Scientist: The target is a CheX-like chemotaxis phosphatase domain from Bacillota: MKTEQDIKKYDVLPGHVFVAALLDSVEQMSGFVLNEVQNDPESMPDHEIIGAMVLQGENAMLLTLETNKNSAAPLVSFMTGIETEALDAELLNDGITELINMVGGSARARLEATNYKFFLSVPFTLVGEGVKIVVKKRTDCFISRLVCDEIDVMLRVYKL

The starting design is an 83-residue minibinder: GFNASLSKKGKIYVYRKDKKLTKPYLEYLKLQKKEAQELLKIFKKNGVLSLDDFIDVRKKYAPEYKKIEKKLEKEEKKKKKKK

Predicted complex (target, then binder):
């Protein structure tokens, strides 16, 4: 009931739940406090790393976290205790998939009693210069950019 | 664990799973792995991955997903019966 009113605030997708989950997860793991920015996320530079998780359920969704090496490194460094200079691509990718898994787990508890309930799935990472998931002109999609001094991450939720 | 790579400029990594999961959840993870491998093939072929690719690949496995999701829902209800 309370969750249904929260979902209706966003009408199409429960994006604010995933934003809150990301903010909480990052702060709990690292102490970084991210803030939602109003900038046009579609004018951001190309990303190098996309963490992705398919959220299985009646209203299936795709959760993504998009970032670059420079933003991922401080997060993963705090998560692992490994210095940023010692992080390789595999460690960065593993850290991003662990972060998205935490975000998914946190959001799942909030959405369990709603039409957006889901089961966690295996996350994966797409890596490469200019990597992106292409969407058609009209797609049910939630977008939020979350930043602090060291970190810049774009969170997206797509209806599947 | 599972690890996937692209032929040129990108990689798909699949999160390493816990070894002590329930049988239905292990079946679910195997299906997810197959889905990821098909997405990798599409990415290697086209150099890009689209939202429609996710939708199309899921349609292929939709009957299997529905079966497994019912089993997973049963397990979730059992876990919540602490109250």
């Amino acid at each position: 009931m309370k969750t249904e009113q929260d979902i209706k605030k966003y009408d199409v997708l429960p994006g604010h739940v995933f934003v809150a989950a990301l903010l909480d997860s990052v702060e709990q793991m690292s102490g970084f406090v991210l803030n939602e920015v109003q900038n046009d996320p579609e004018s951001m530079p190309d990303h190098e790393i996309i963490g992705a998780m398919v959220l299985q359920g009646e209203n299936a969704m795709l959760l993504t976290l998009e970032t670059n090496k420079n933003s991922a490194a401080p997060l993963v460094s705090f998560m692992t205790g490994i210095e940023t200079e010692a992080l390789d691509a595999e460690l960065l990718n593993d850290g991003i998939t662990e972060l998205i898994n935490m975000v998914g787990g946190s959001a799942r508890a909030r959405l369990e009693a709603t039409n957006y309930k889901f089961f966690l799935s295996v996350p994966f990472t797409l890596v490469g210069e200019g990597v992106k998931i292409v969407v058609k002109k009209r797609t049910d999609c939630f977008i939020s950019r979350l930043v602090c001094d060291e970190i810049d991450v774009m969170l997206r939720v797509y209806k599947l | 664990g599972f690890n996937a790579s692209l032929s040129k400029k990108g990689k798909i990594y699949v999160y390493r799973k816990d070894k002590k999961l329930t049988k239905p959840y292990l079946e679910y993870l195997k299906l997810q792995k197959k889905e990821a491998q098909e997405l990798l093939k599409i990415f290697k072929k086209n150099g890009v991955l689209s939202l429609d690719d996710f939708i199309d690949v899921r349609k292929k496995y939709a009957p299997e997903y529905k079966k497994i999701e019912k089993k997973l829902e049963k397990e979730e209800k059992k876990k919540k019966k602490k109250k």

Where does it sit?

Colleague: Its two helices and their connecting loop cover target strands bearing hydrophobic residues such as V54, F124 and V134, and reach loop residues Q56 and F119. All structures and outcomes here are computed, with no experimental test. Each mutant is compared with the reference, the best design so far.

Scientist: Binder S5, in an early strand, has no steady target contact. Is S5K a help, a hindrance or neither?

Colleague: A predicted hindrance, so S5 stays. K5 forms a backbone hydrogen bond with target T125, but that needs no lysine side chain and doesn't explain the loss.

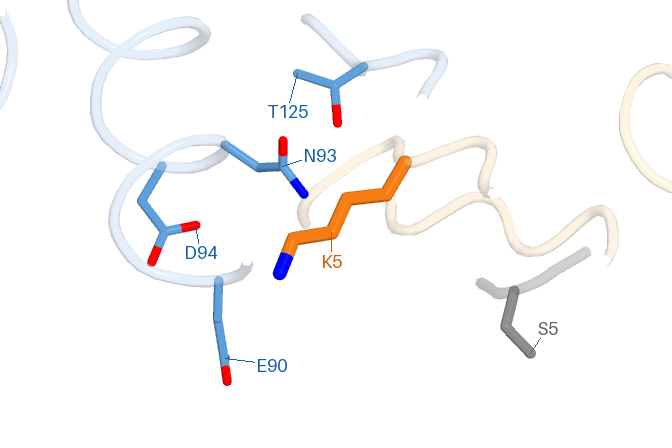
S5K near target E90, N93, D94 and T125, with the old binder overlaid on the new pose (old side chain gray, new orange, target blue). Throughout, dashed lines are the polar contacts of just the one model drawn; the discussion ignores those that don't recur across predictions.

Scientist: Binder Q32, in the first helix, hydrogen-bonds to target S121 and packs against S121 and V122. Is Q32Y an improvement?

Colleague: No, it's a predicted step backward, with no reliable pose. The aromatic ring may be too bulky here.

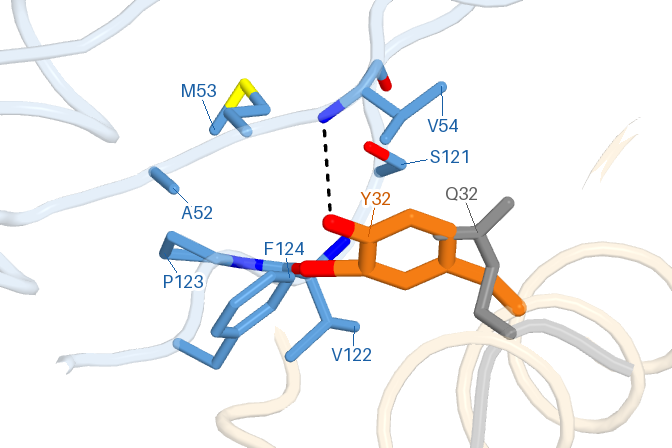
Q32Y with target V54, S121, V122 and F124.

Scientist: Binder E69, in the second helix, only grazes target Q56, G57 and F119. Would E69G outcompete the reference?

Colleague: No, it is expected to lose, and its placement is uncertain. Glycine may loosen the helix, which could matter more than those faint contacts.

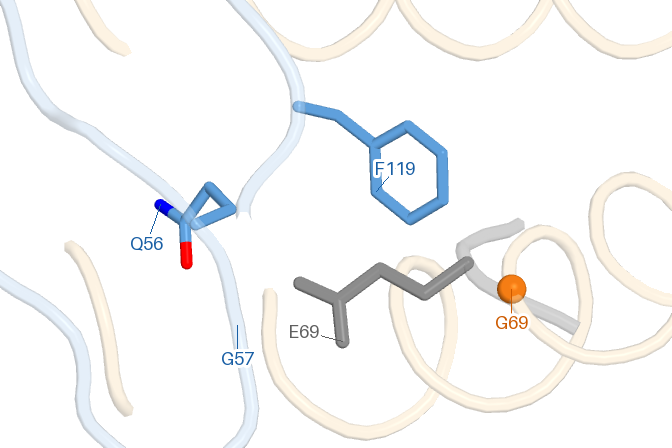
E69G with target Q56, G57 and F119.

Scientist: On that helix, binder R58 rests against target A60 and L160. Does R58I improve or worsen binding?

Colleague: It worsens predicted binding greatly, leaving no trustworthy pose. A short, branched side chain probably cannot replace arginine's reach and polar tip.

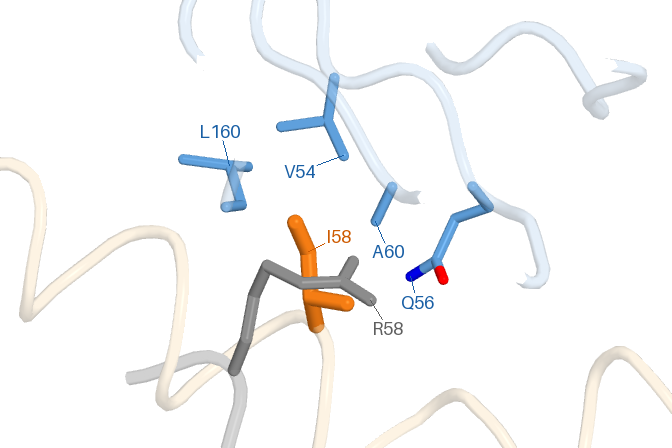
R58I with target V54, Q56, A60 and L160.

Scientist: Binder loop residue Y13 has no consistent contact. What's your verdict on Y13S?

Colleague: Neither help nor hindrance, by prediction. Serine makes no lasting contact either, so the ring seems dispensable. Neutral substitutions aren't carried forward.

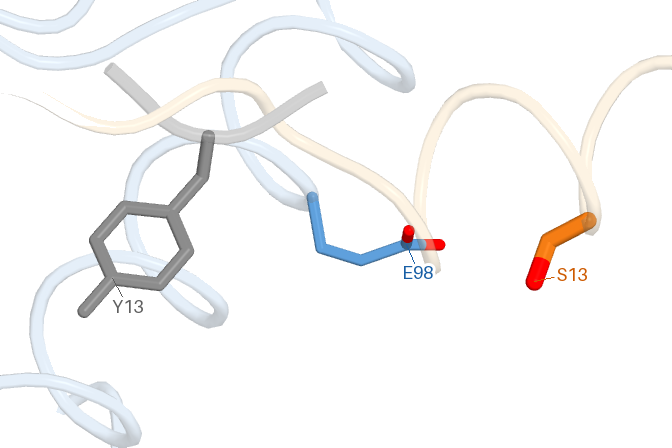
Y13S near target E98, with the old binder overlaid on the new pose.

Scientist: Binder K44, late in the first helix, also lacks a steady contact. Does K44L improve on the reference?

Colleague: No, it's predicted to be on par. L44 stays off the target too, presumably leaving its hydrophobicity unused. Binder K33 gains packing against target V122, without evident benefit.

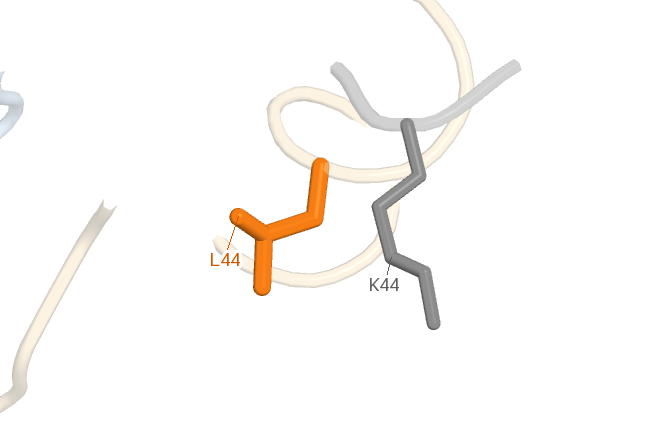
K44L, with no target residue close enough to draw.

Scientist: Binder V48, between the helices, packs against target V134. Would V48T win out?

Colleague: Probably not; they look evenly matched in the model. Threonine just brushes target K132 and V134, while binder Y28 gains contact with target L120. Threonine's valine-like shape may suffice at this edge.

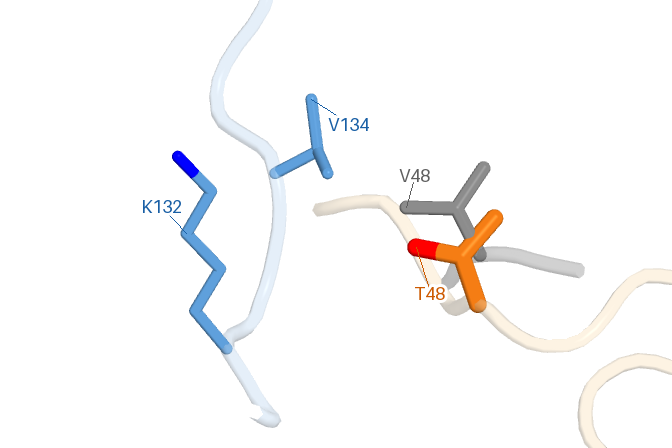
V48T with target K132 and V134.

Scientist: Binder Y65, in the second helix, leans on target Q56. Can you tell me whether Y65M improves or worsens binding?

Colleague: It improves predicted binding, so this mutant becomes the reference. Methionine keeps the Q56 contact, and its flexible chain may fit more comfortably than a rigid ring. Binder Y28 also meets target L120, but that happens with neutral V48T too.

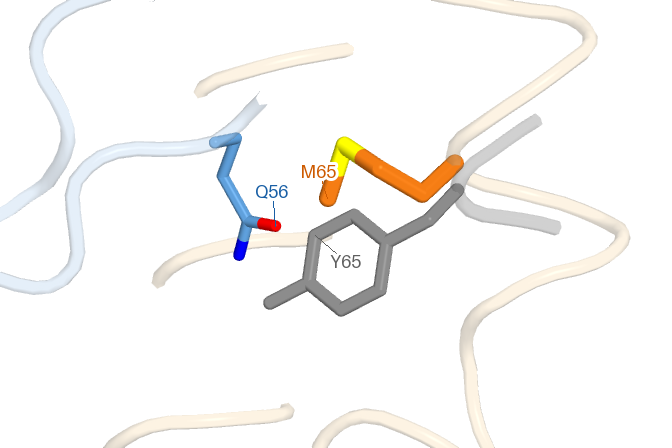
Y65M with target Q56.

Scientist: Binder F54, in the same helix, nestles among target V54, L62, F124 and I133. Does F54N help, hinder or neither?

Colleague: It's predicted to hinder severely, and no convincing pose emerges. Small, polar asparagine would probably leave that hydrophobic pocket unfilled.

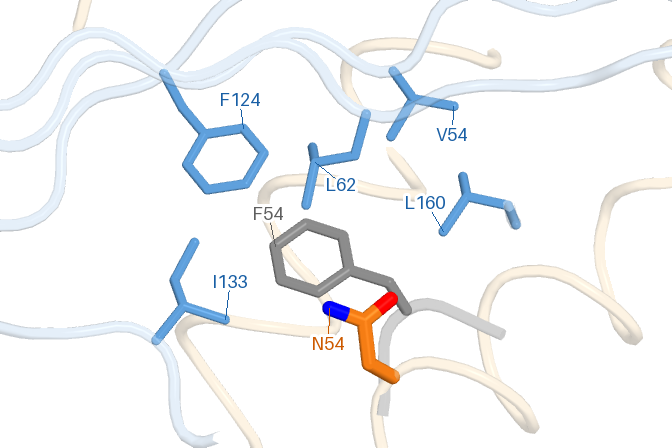
F54N overlaid on the earlier design's pose, with target V54, L62, F124 and I133.

Scientist: In this reference, binder R58 hydrogen-bonds to target Q56 and the G57 backbone, and touches A60. Is R58L an improvement?

Colleague: No, the model makes it a step backward. Leucine packs against target V54 and L160 but cannot make those hydrogen bonds. With isoleucine also losing, this position seems to need arginine's length and polarity.

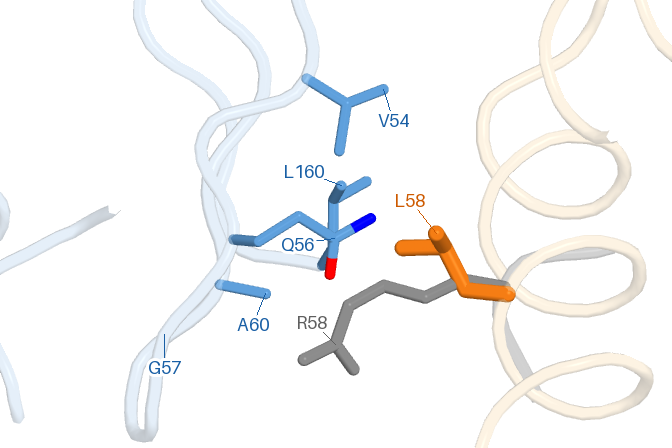
R58L with target V54, Q56, G57, A60 and L160.

Scientist: Binder L40, in the first helix, lies against target F124. Would L40E outcompete the reference?

Colleague: No, it's predicted to lose. Glutamate holds no steady contact, probably because its charge suits the aromatic surface poorly. New packing between binder L29 and target S121 doesn't compensate.

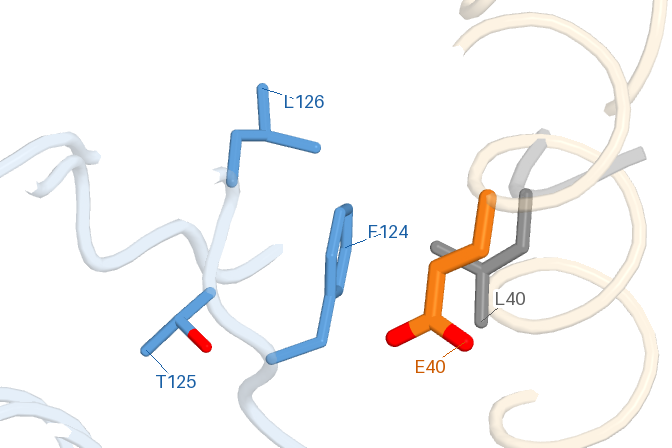
L40E with target F124, T125 and L126.

Scientist: Binder I55, in the second helix, contacts target L160. Does I55M improve or worsen binding?

Colleague: Neither; the prediction looks neutral. Methionine keeps that contact, so either hydrophobic side chain seems adequate. Binder Y25 gains a hydrogen bond to the target L120 backbone, and binder L29 touches target S121, with no net gain.

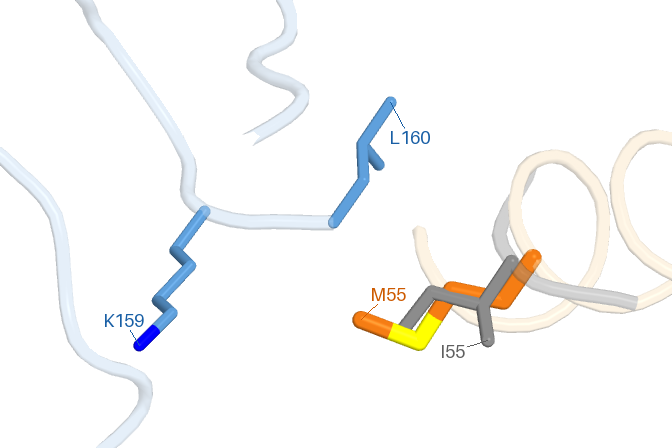
I55M with target K159 and L160.

Scientist: Binder Q32 now hydrogen-bonds to target Q56 and packs against Q56 and S121. What's your verdict on Q32S?

Colleague: A predicted help, and it joins Y65M in the reference. Serine packs against target S121 and V122 and hydrogen-bonds to the V122 backbone. A small side chain may let the helix settle closer, consistent with tyrosine's loss. Elsewhere, binder K8 gains contact with target E90, while binder E76 loses its salt bridge to target K117.

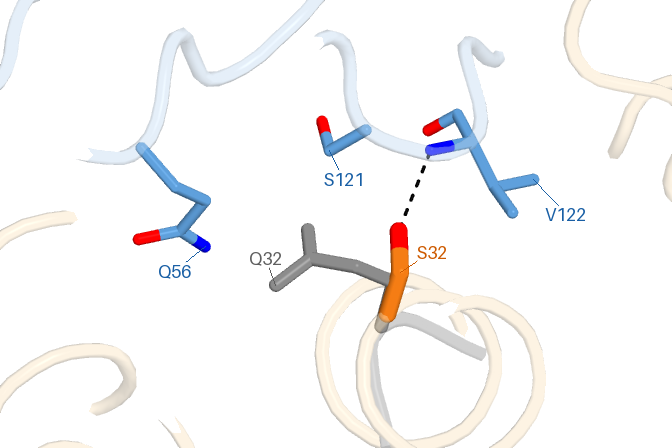
Q32S with target Q56, S121 and V122.

Scientist: Binder E76, late in the second helix, forms a salt bridge with target R108, touches F119 and sits near like-charged E112. Is E76D an improvement?

Colleague: No, it's computed to be on par. Aspartate drops the F119 contact but keeps both charged neighbors, suggesting charge matters more than length. Binder L51 gains packing with target V135, while binder S32 loses packing with target V122.

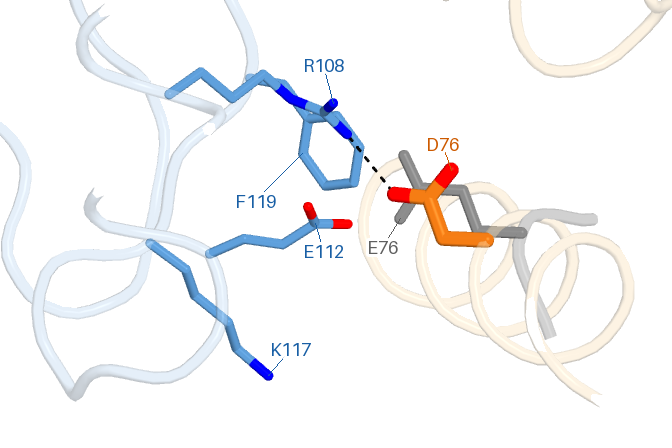
E76D with target R108, E112, K117 and F119.

Scientist: Binder F2, in the opening loop, rests on target G128 and V131. Would F2Y beat the reference?

Colleague: Probably not; the predictions are evenly matched. Tyrosine preserves that packing and adds a hydrogen bond to the target E129 backbone, which may merely replace one with water.

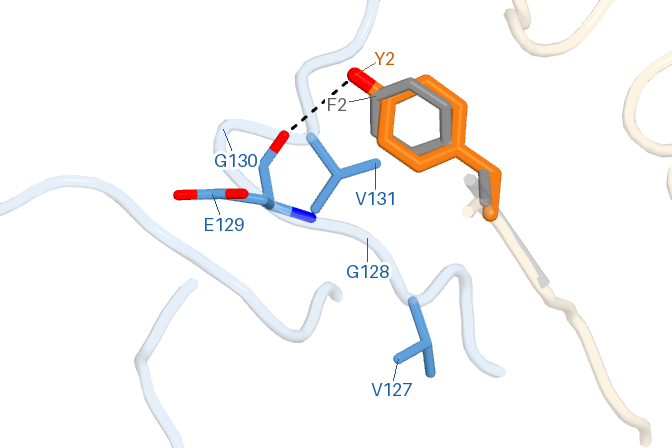
F2Y with target G128, E129 and V131.

Scientist: Which design comes out best overall?

Colleague: Q32S+Y65M, predicted to bind far better than the start, with a confidently modelled interface: GFNASLSKKGKIYVYRKDKKLTKPYLEYLKLSKKEAQELLKIFKKNGVLSLDDFIDVRKKYAPEMKKIEKKLEKEEKKKKKKK

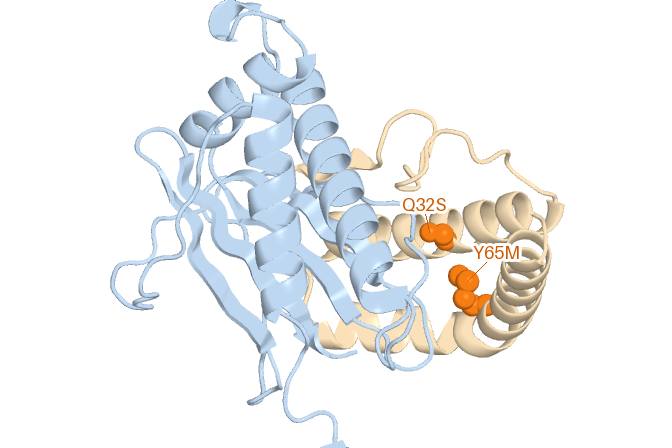
The final complex, with target pale blue, binder pale orange and the Q32S+Y65M side chains as orange spheres.

Scientist: So what does this target want from a binder?

Colleague: The predictions favor a hydrophobic center: binder F54 in the pocket of target V54, L62, F124 and I133, binder L40 against target F124, and isoleucine or methionine at binder 55 against target L160. Backbone hydrogen bonds border it, from binder N3 and S5 to target V127 and T125, and from binder L49 and L51 to target V134.

Around that center, they favor small, polar serine at binder 32, flexible methionine at 65, and arginine at 58 reaching target Q56 and G57. Either acidic residue at binder 76 can pair with target R108. They disfavor the polar replacements at binder 40 and 54, aliphatic ones at 58, a bulky ring at 32, glycine at 69 and lysine at 5.